User: A tyrosine at the end of a target helix lies against both helices of this 74-residue minibinder. The target is a RelE/ParE family toxin from a Pasteurellaceae type II toxin-antitoxin system.

Target sequence: MDRVRFNLTEDSFQDKYLYEYFLYGSKHKNIPSDIENTLAHKLDMLDSANTLSDLRSPPGNKLEKLEPKTTGLYSIRVNVKYRLIFKYKESNSPKITELRLDKHQYRL

Starting binder: QEAEEKRFALTRLLRMAEKYRRGEITEEEIEKQRDEFRELLLLVFDDLPPGEPFDDDNFMASIRRIFEAVLRAA

Predicted complex (target, then binder):
């Protein structure tokens, strides 16, 4: 019996442009060219992971459960300005939903 | 930089071929996004695939032939 991977499908994504980027590499105004390589790598990690714990490596992912913790939302870092946010429910068949690219609006 | 972009495109194509083999994506789904798929192929191959598996007029059959060839080479 094969392990159940997260296996990102169209239903995993909140935004169609991010799914098309994941699947085909299609350009979009919300994906700056300077993050494309890192974003592609992070999405591949999500697609291939078997458990949430797999995402703790590498530690630069900075896997975090977001507040309020009842939402089931997690993030992993893409760079200083961008992260991926997704919903995860621990189960025998774990599934990612509401996956989106989030830009910090916060200016320092 | 160009080598990195081609490597990511190849990774995407291999991933789609595996999803196809497992029944997780269909030719019909890819047909709805044929321009995106063609752009992906052009990134991998610089031209359309060798061995003449790609035919714009028979796009769905071309998808199957490309995936079978990719899985065979992998």

What surrounds that tyrosine?

Model: Target Tyr24 meets binder Arg12, Met16, Gln33, Glu36 and Phe37. All structures and binding effects here come from computation, not measurement.

User: Binder Glu36, in helix 2, rests on that tyrosine near target Glu20. What does E36A do?

Model: The mutant is predicted to bind better and becomes the running best, the design each new mutant is built on and compared with. Ala36 touches target Tyr24 and Ser26. Removing a negative charge beside target Glu20 probably relieves repulsion.

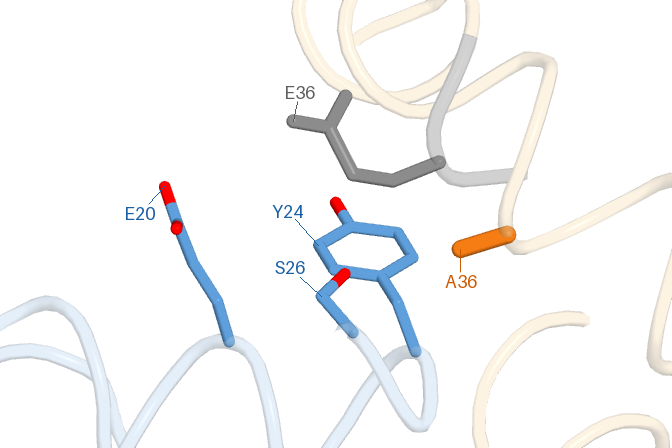
E36A beside target Glu20, Tyr24 and Ser26, with the old side chain gray, the new one orange and target residues blue. Throughout, dashed lines are the polar contacts of just the one model drawn; the description keeps to bonds found in a majority of the models.

User: Binder Lys19 hydrogen-bonds to the backbone of target Leu8, and both it and binder Ile25 touch target Leu23. What about K19F with I25Y?

Model: Together they are predicted to weaken binding greatly, and no reliable bound arrangement emerges. Two aromatic rings may crowd this patch, and phenylalanine cannot supply lysine's hydrogen bond.

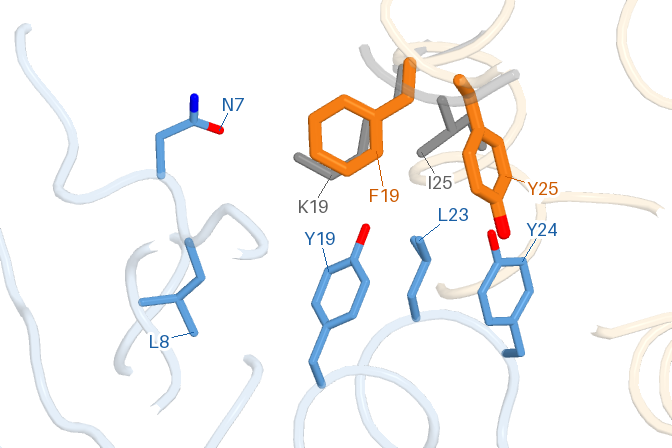
K19F and I25Y, overlaid on the earlier pose, near target Leu8 and Leu23.

User: Binder Arg12 hydrogen-bonds to the backbone of target Tyr21 and Phe22, while binder Leu40 contacts target Tyr24. How do R12L and L40M fare?

Model: This mutant is predicted to bind far worse, and its placement is uncertain. Leucine cannot donate arginine's hydrogen bonds, a plausible cause, though L40M may contribute.

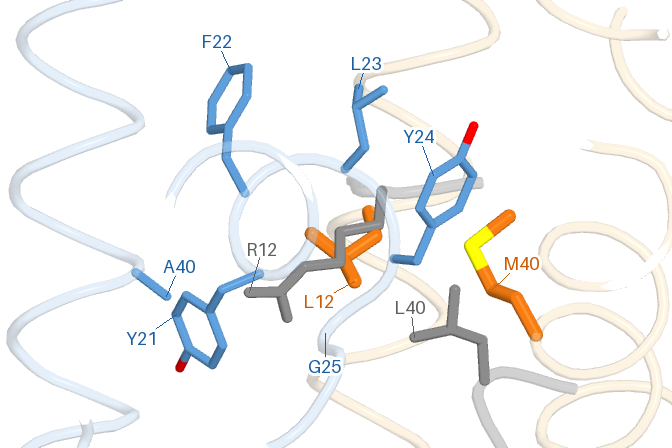
R12L and L40M with target Tyr21, Phe22 and Tyr24.

User: What if K19S alone replaces the lysine that reaches target Leu8 and Leu23?

Model: It is predicted to weaken binding. Ser19 makes no lasting contact with the target, probably because serine is too short to span the gap.

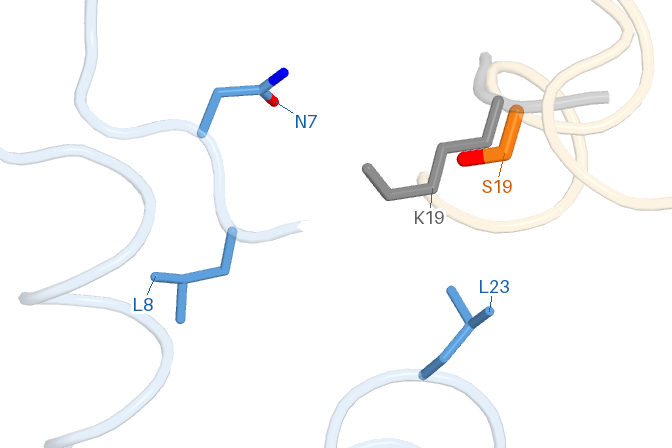
K19S near target Asn7, Leu8 and Leu23.

User: Binder Met16 lies against target Leu23 and Tyr24. How does M16Q compare?

Model: The mutant is predicted to bind much worse, with no dependable pose. Glutamine is similar in length, so the likely problem is a polar amide against a largely nonpolar surface.

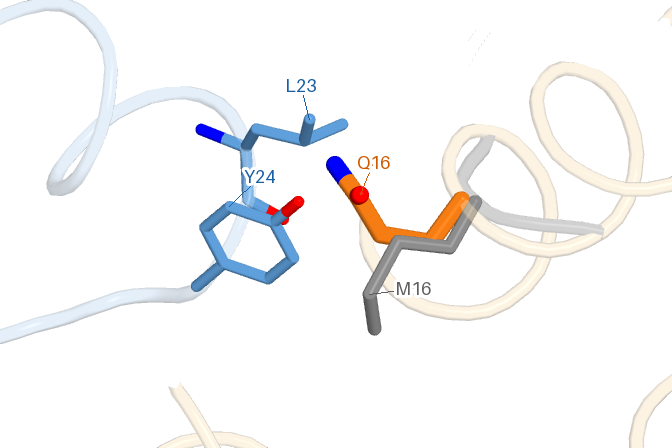
M16Q, overlaid on the earlier pose, beside target Leu23 and Tyr24.

User: And F8E with M16R? That changes the same methionine along with binder Phe8, which covers target Asn37, Ala40 and His41.

Model: The pair is predicted to weaken binding sharply, leaving the complex poorly defined. Burying charges where nonpolar side chains sat is probably costly, though their effects cannot be separated.

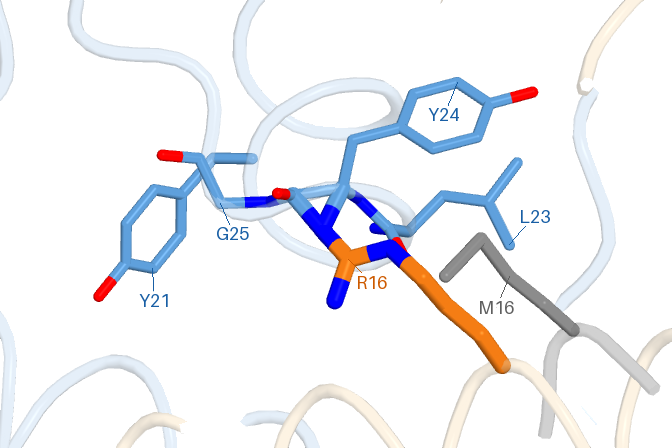
M16R near target Leu23 and Tyr24.

User: Binder Glu4 touches target Asn37, and binder Arg12 runs along target Leu23, Tyr24 and Gly25. What happens with E4S and R12M?

Model: This mutant is predicted to bind far worse and cannot be placed with confidence. Methionine keeps much of arginine's length but cannot make its hydrogen bonds to the target backbone, which may matter. The share due to E4S is unknown.

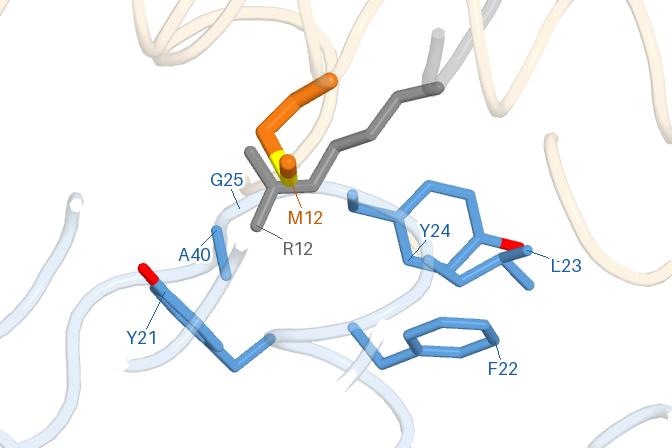
R12M beside target Tyr21 through Gly25.

User: What about E4W alone, at that contact with target Asn37?

Model: It is predicted to weaken binding. Trp4 finds no consistent partner on the target, so the large ring seems to give up a contact without replacing it.

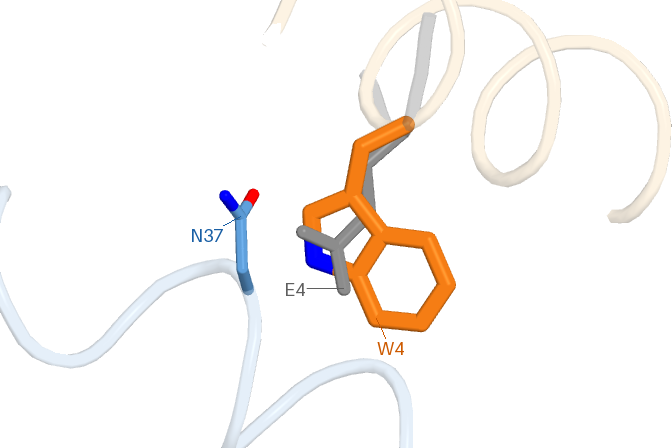
E4W with target Asn37.

User: R12E reverses the charge of the arginine bonded to the backbone of target Tyr21 and Phe22. What follows?

Model: On its own, this mutation is predicted to weaken binding severely, and no trustworthy pose results. Backbone carbonyls at a helix end suit a positive hydrogen-bond donor and would probably repel glutamate, as might nearby target Asp44.

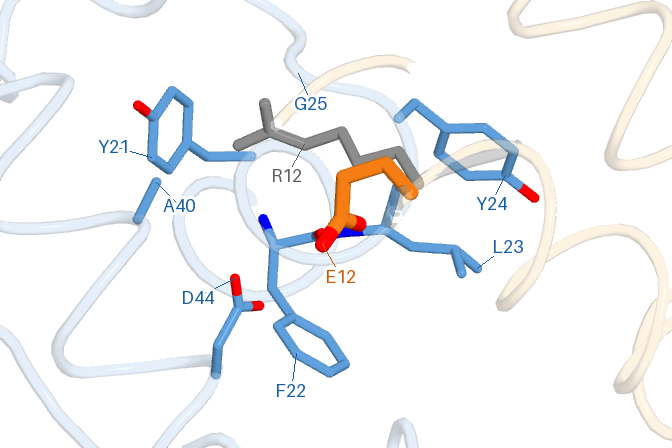
R12E, overlaid on the earlier pose, near target Tyr21, Phe22 and Asp44.

User: Ile25, in the binder's connecting loop, leans on target Leu23. What does I25M do?

Model: The mutant is predicted to bind much worse. Yet Met25 still meets target Leu23, and binder Phe37 gains contact with target Tyr24, so the contacts do not explain the result.

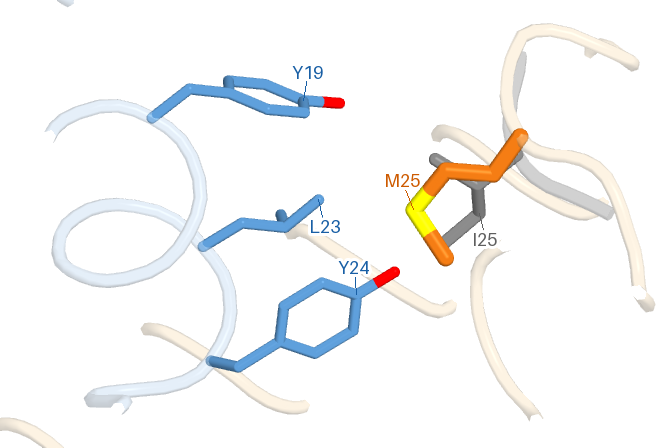
I25M among target Tyr19, Leu23 and Tyr24.

User: Binder Gln1 grazes target Asn37, and binder Phe37 has no persistent target contact in the running best. How about Q1S with F37V?

Model: This mutant is predicted to bind far better, and both mutations join E36A in the running best. Ser1 only brushes target Asn37, and Val37 target Tyr24. Binder Arg12 adds packing and another hydrogen bond with target Tyr21, while binder Met16 loses target Leu23. The smaller valine may let the helices settle differently, but neither mutation is tested alone.

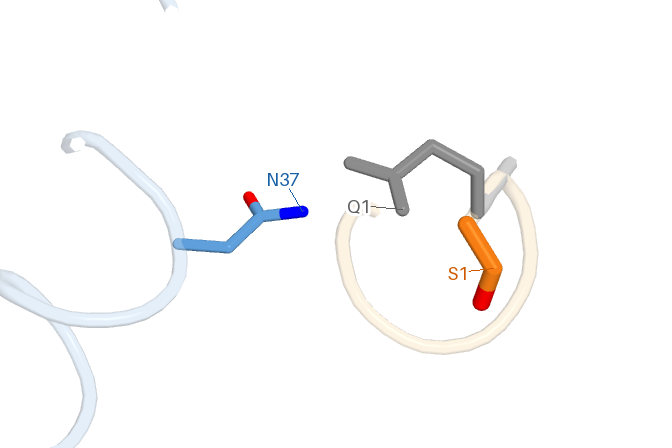
Q1S near target Asn37.

User: Binder Gln33 hydrogen-bonds to target Glu20 and Ser26, and binder Ala36 sits against target Tyr24 and Ser26. What do Q33T and A36G do?

Model: They are predicted to weaken binding greatly. Thr33 touches target Leu23 and Tyr24 but makes neither hydrogen bond, and Gly36 hardly reaches that tyrosine. The lost bonds and glycine's tendency to loosen helices could both contribute.

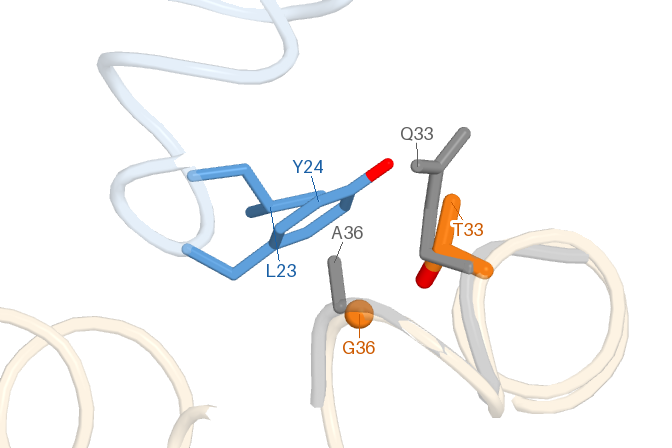
Q33T and A36G by target Leu23 and Tyr24, with the old binder overlaid on the new pose.

User: Binder Ile30 and Val37 each skim target Tyr24. What about I30V with V37L?

Model: The mutant is predicted to bind worse. Val30 keeps its light touch, Leu37 has no stable target contact, and binder Arg12 loses its extra hydrogen bond to target Tyr21. A subtle change in how the binder sits may be responsible.

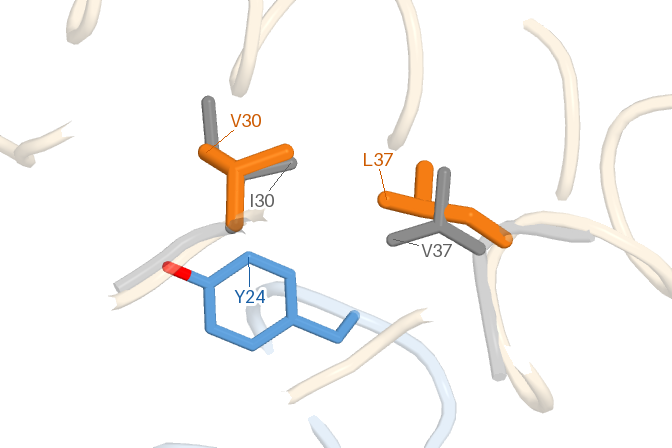
I30V and V37L with target Tyr24.

User: Binder Arg15 forms salt bridges with target Asp44 and Asp47 and lies over target Phe22 and Leu23, while binder Met16 meets target Tyr24. How do R15N and M16N fare?

Model: This mutant is predicted to bind far worse. Asn15 hydrogen-bonds to target Asp44, and Asn16 to the backbone of target Leu23. Binder Arg12 gains a salt bridge to target Asp44 but loses its bond to the backbone of target Tyr21. The new polar contacts apparently cannot replace the charge and reach of the longer side chains.

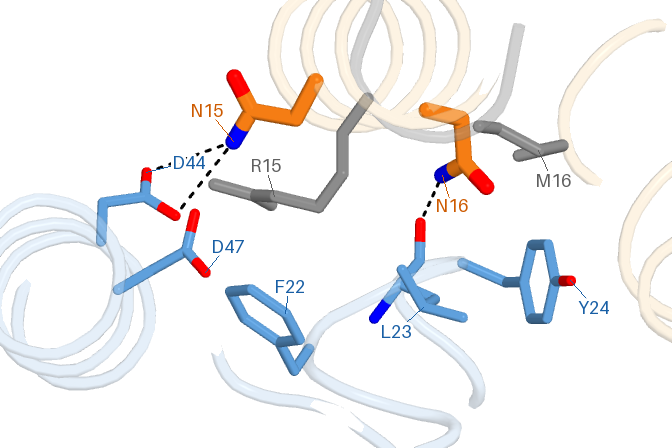
R15N and M16N with target Leu23, Tyr24, Asp44 and Asp47.

User: And Q33Y, replacing the glutamine bonded to target Glu20 and Ser26?

Model: It is predicted to weaken binding. Tyr33 keeps the bond to target Glu20 and the packing against target Tyr24, but both it and binder Ala36 lose target Ser26. That loss may outweigh the hydrogen bonds gained elsewhere with target Asn7 and Tyr19.

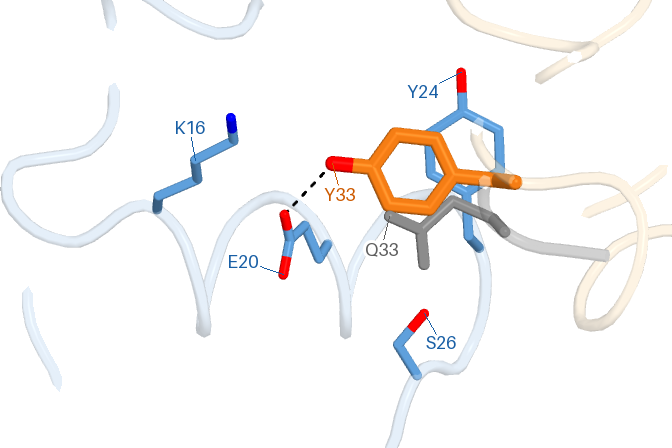
Q33Y near target Glu20, Tyr24 and Ser26.

User: Binder Phe8 rests on target Asn37, Ala40 and His41, while binder Leu40 now lacks a regular target partner. What do F8I and L40Q do?

Model: They are predicted to strengthen binding, and both enter the running best. Ile8 keeps all three contacts, Gln40 lightly touches target Tyr24 and Gly25, and binder Glu4 now meets target Asn37 and hydrogen-bonds to target His41. The compact isoleucine may let helix 1 approach more closely, although L40Q could share the credit.

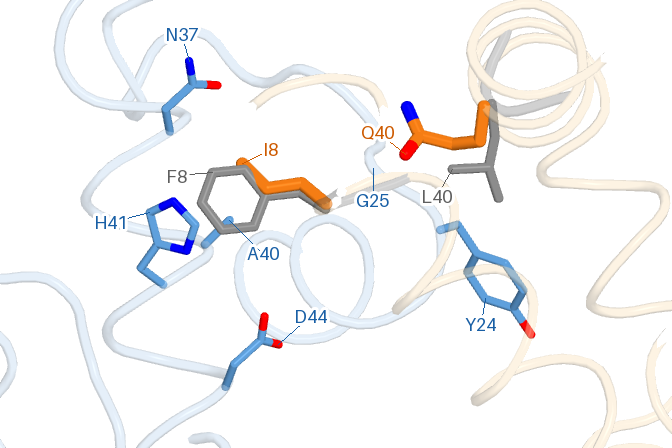
F8I and L40Q with target Tyr24, Gly25, Asn37, Ala40 and His41.

User: What about I8F with R12I? Binder Ile8 covers that same patch, and binder Arg12 follows the target from Tyr21 to Gly25.

Model: The mutant is predicted to bind worse. Phe8 retains the patch, but Ile12 touches only target Tyr24, and binder Glu4 loses target Asn37 and His41. Missing hydrogen bonds from binder positions 4 and 12 are a likely cause.

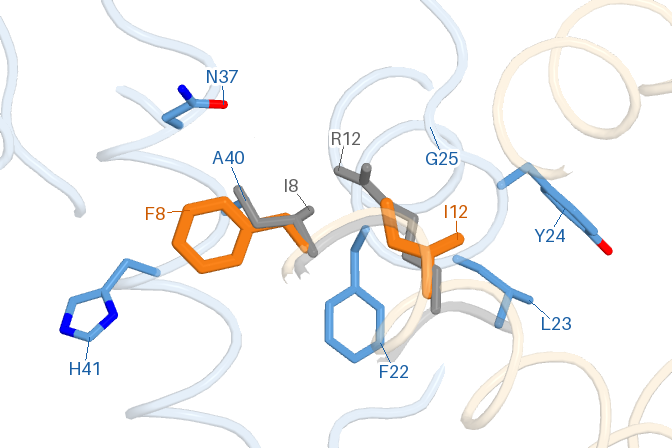
I8F and R12I near target Phe22, Tyr24, Asn37 and His41.

User: Binder Lys19 still bonds to the backbone of target Leu8, and binder Ile25 contacts target Leu23 and Tyr24. What happens with K19G and I25K?

Model: The pair is predicted to weaken binding sharply. Gly19 has no sustained target contact, while Lys25 takes over the bond to target Leu8, adds one to target Asn7 and pairs with target Asp47. These may not repay the lost nonpolar packing, and glycine may destabilize helix 1.

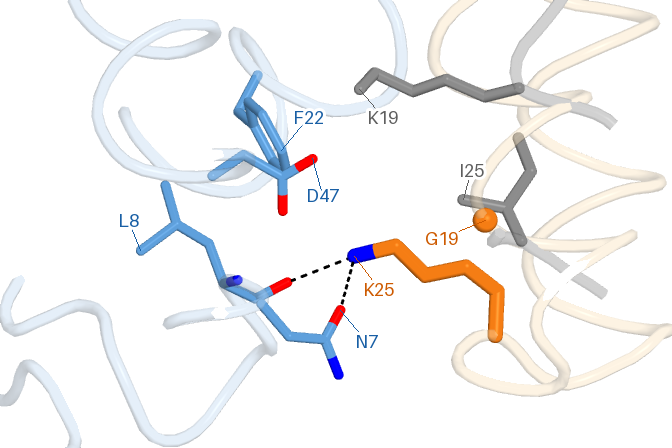
K19G and I25K by target Asn7, Leu8 and Asp47, with the old binder overlaid on the new pose.

User: Suppose I25K comes with I8H, changing both that loop isoleucine and the one on target Asn37, Ala40 and His41?

Model: That mutant is predicted to bind worse. His8 keeps those contacts and hydrogen-bonds to target Asp44 and the backbone of target Asn37. Lys25 pairs with target Glu10 and bonds to target Tyr19. However, binder Glu4 and Lys19 lose their hydrogen bonds to the target, and stripping water from the new polar groups may offset their gains.

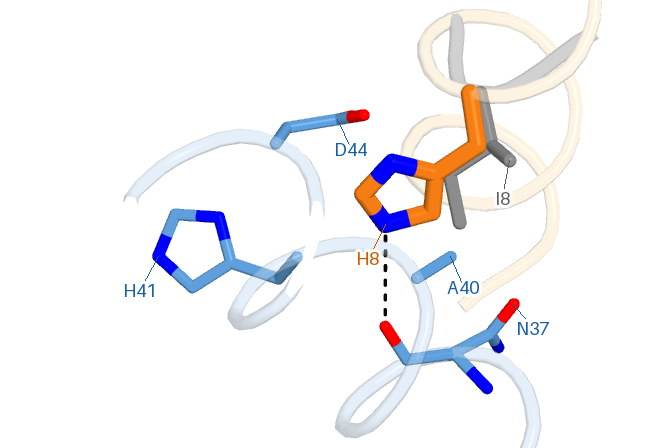
I8H with target Asn37, Ala40, His41 and Asp44.

User: Which design ranks highest overall?

Model: The one carrying Q1S, F8I, E36A, F37V and L40Q. It is predicted to bind far better than the start, with a confidently modelled interface.

Its sequence: SEAEEKRIALTRLLRMAEKYRRGEITEEEIEKQRDAVREQLLLVFDDLPPGEPFDDDNFMASIRRIFEAVLRAA

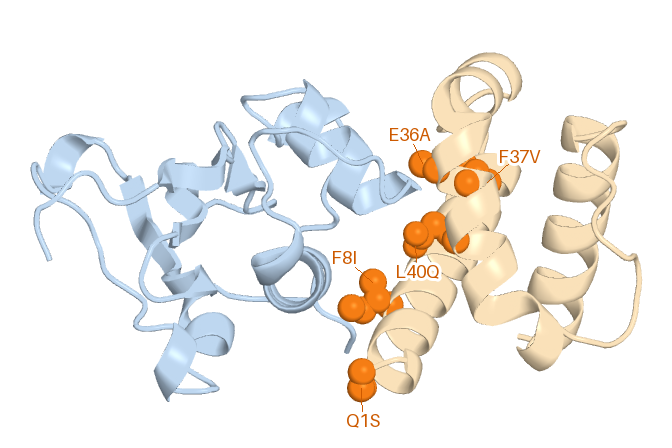
The whole final complex, with the target pale blue, the binder pale orange and side chains that differ from the start as orange spheres.

User: What does this target want from a binder?

Model: The predictions favor nonpolar cover for target Leu23 and Tyr24, supplied by binder Met16 and Ile25, with long polar side chains around it. Binder Arg12 bonds to the backbone of target Tyr21 and Phe22, binder Arg15 pairs with target Asp44 and Asp47, binder Lys19 reaches the backbone of target Leu8, and binder Gln33 bridges target Glu20 and Ser26.

They also favor compact nonpolar binder residues: Ala36 and Val37 beside target Tyr24, and Ile8 against target Ala40 and His41, with binder Glu4 bonding to that histidine. The support for Val37 and Ile8 comes only from paired mutations.

The predictions argue against a negative charge at binder position 12 or 36, a polar residue at 16, a short one at 19, and even the mild swap to methionine at 25. Extra hydrogen bonds are not expected to help when they displace existing packing or bonds to the target backbone.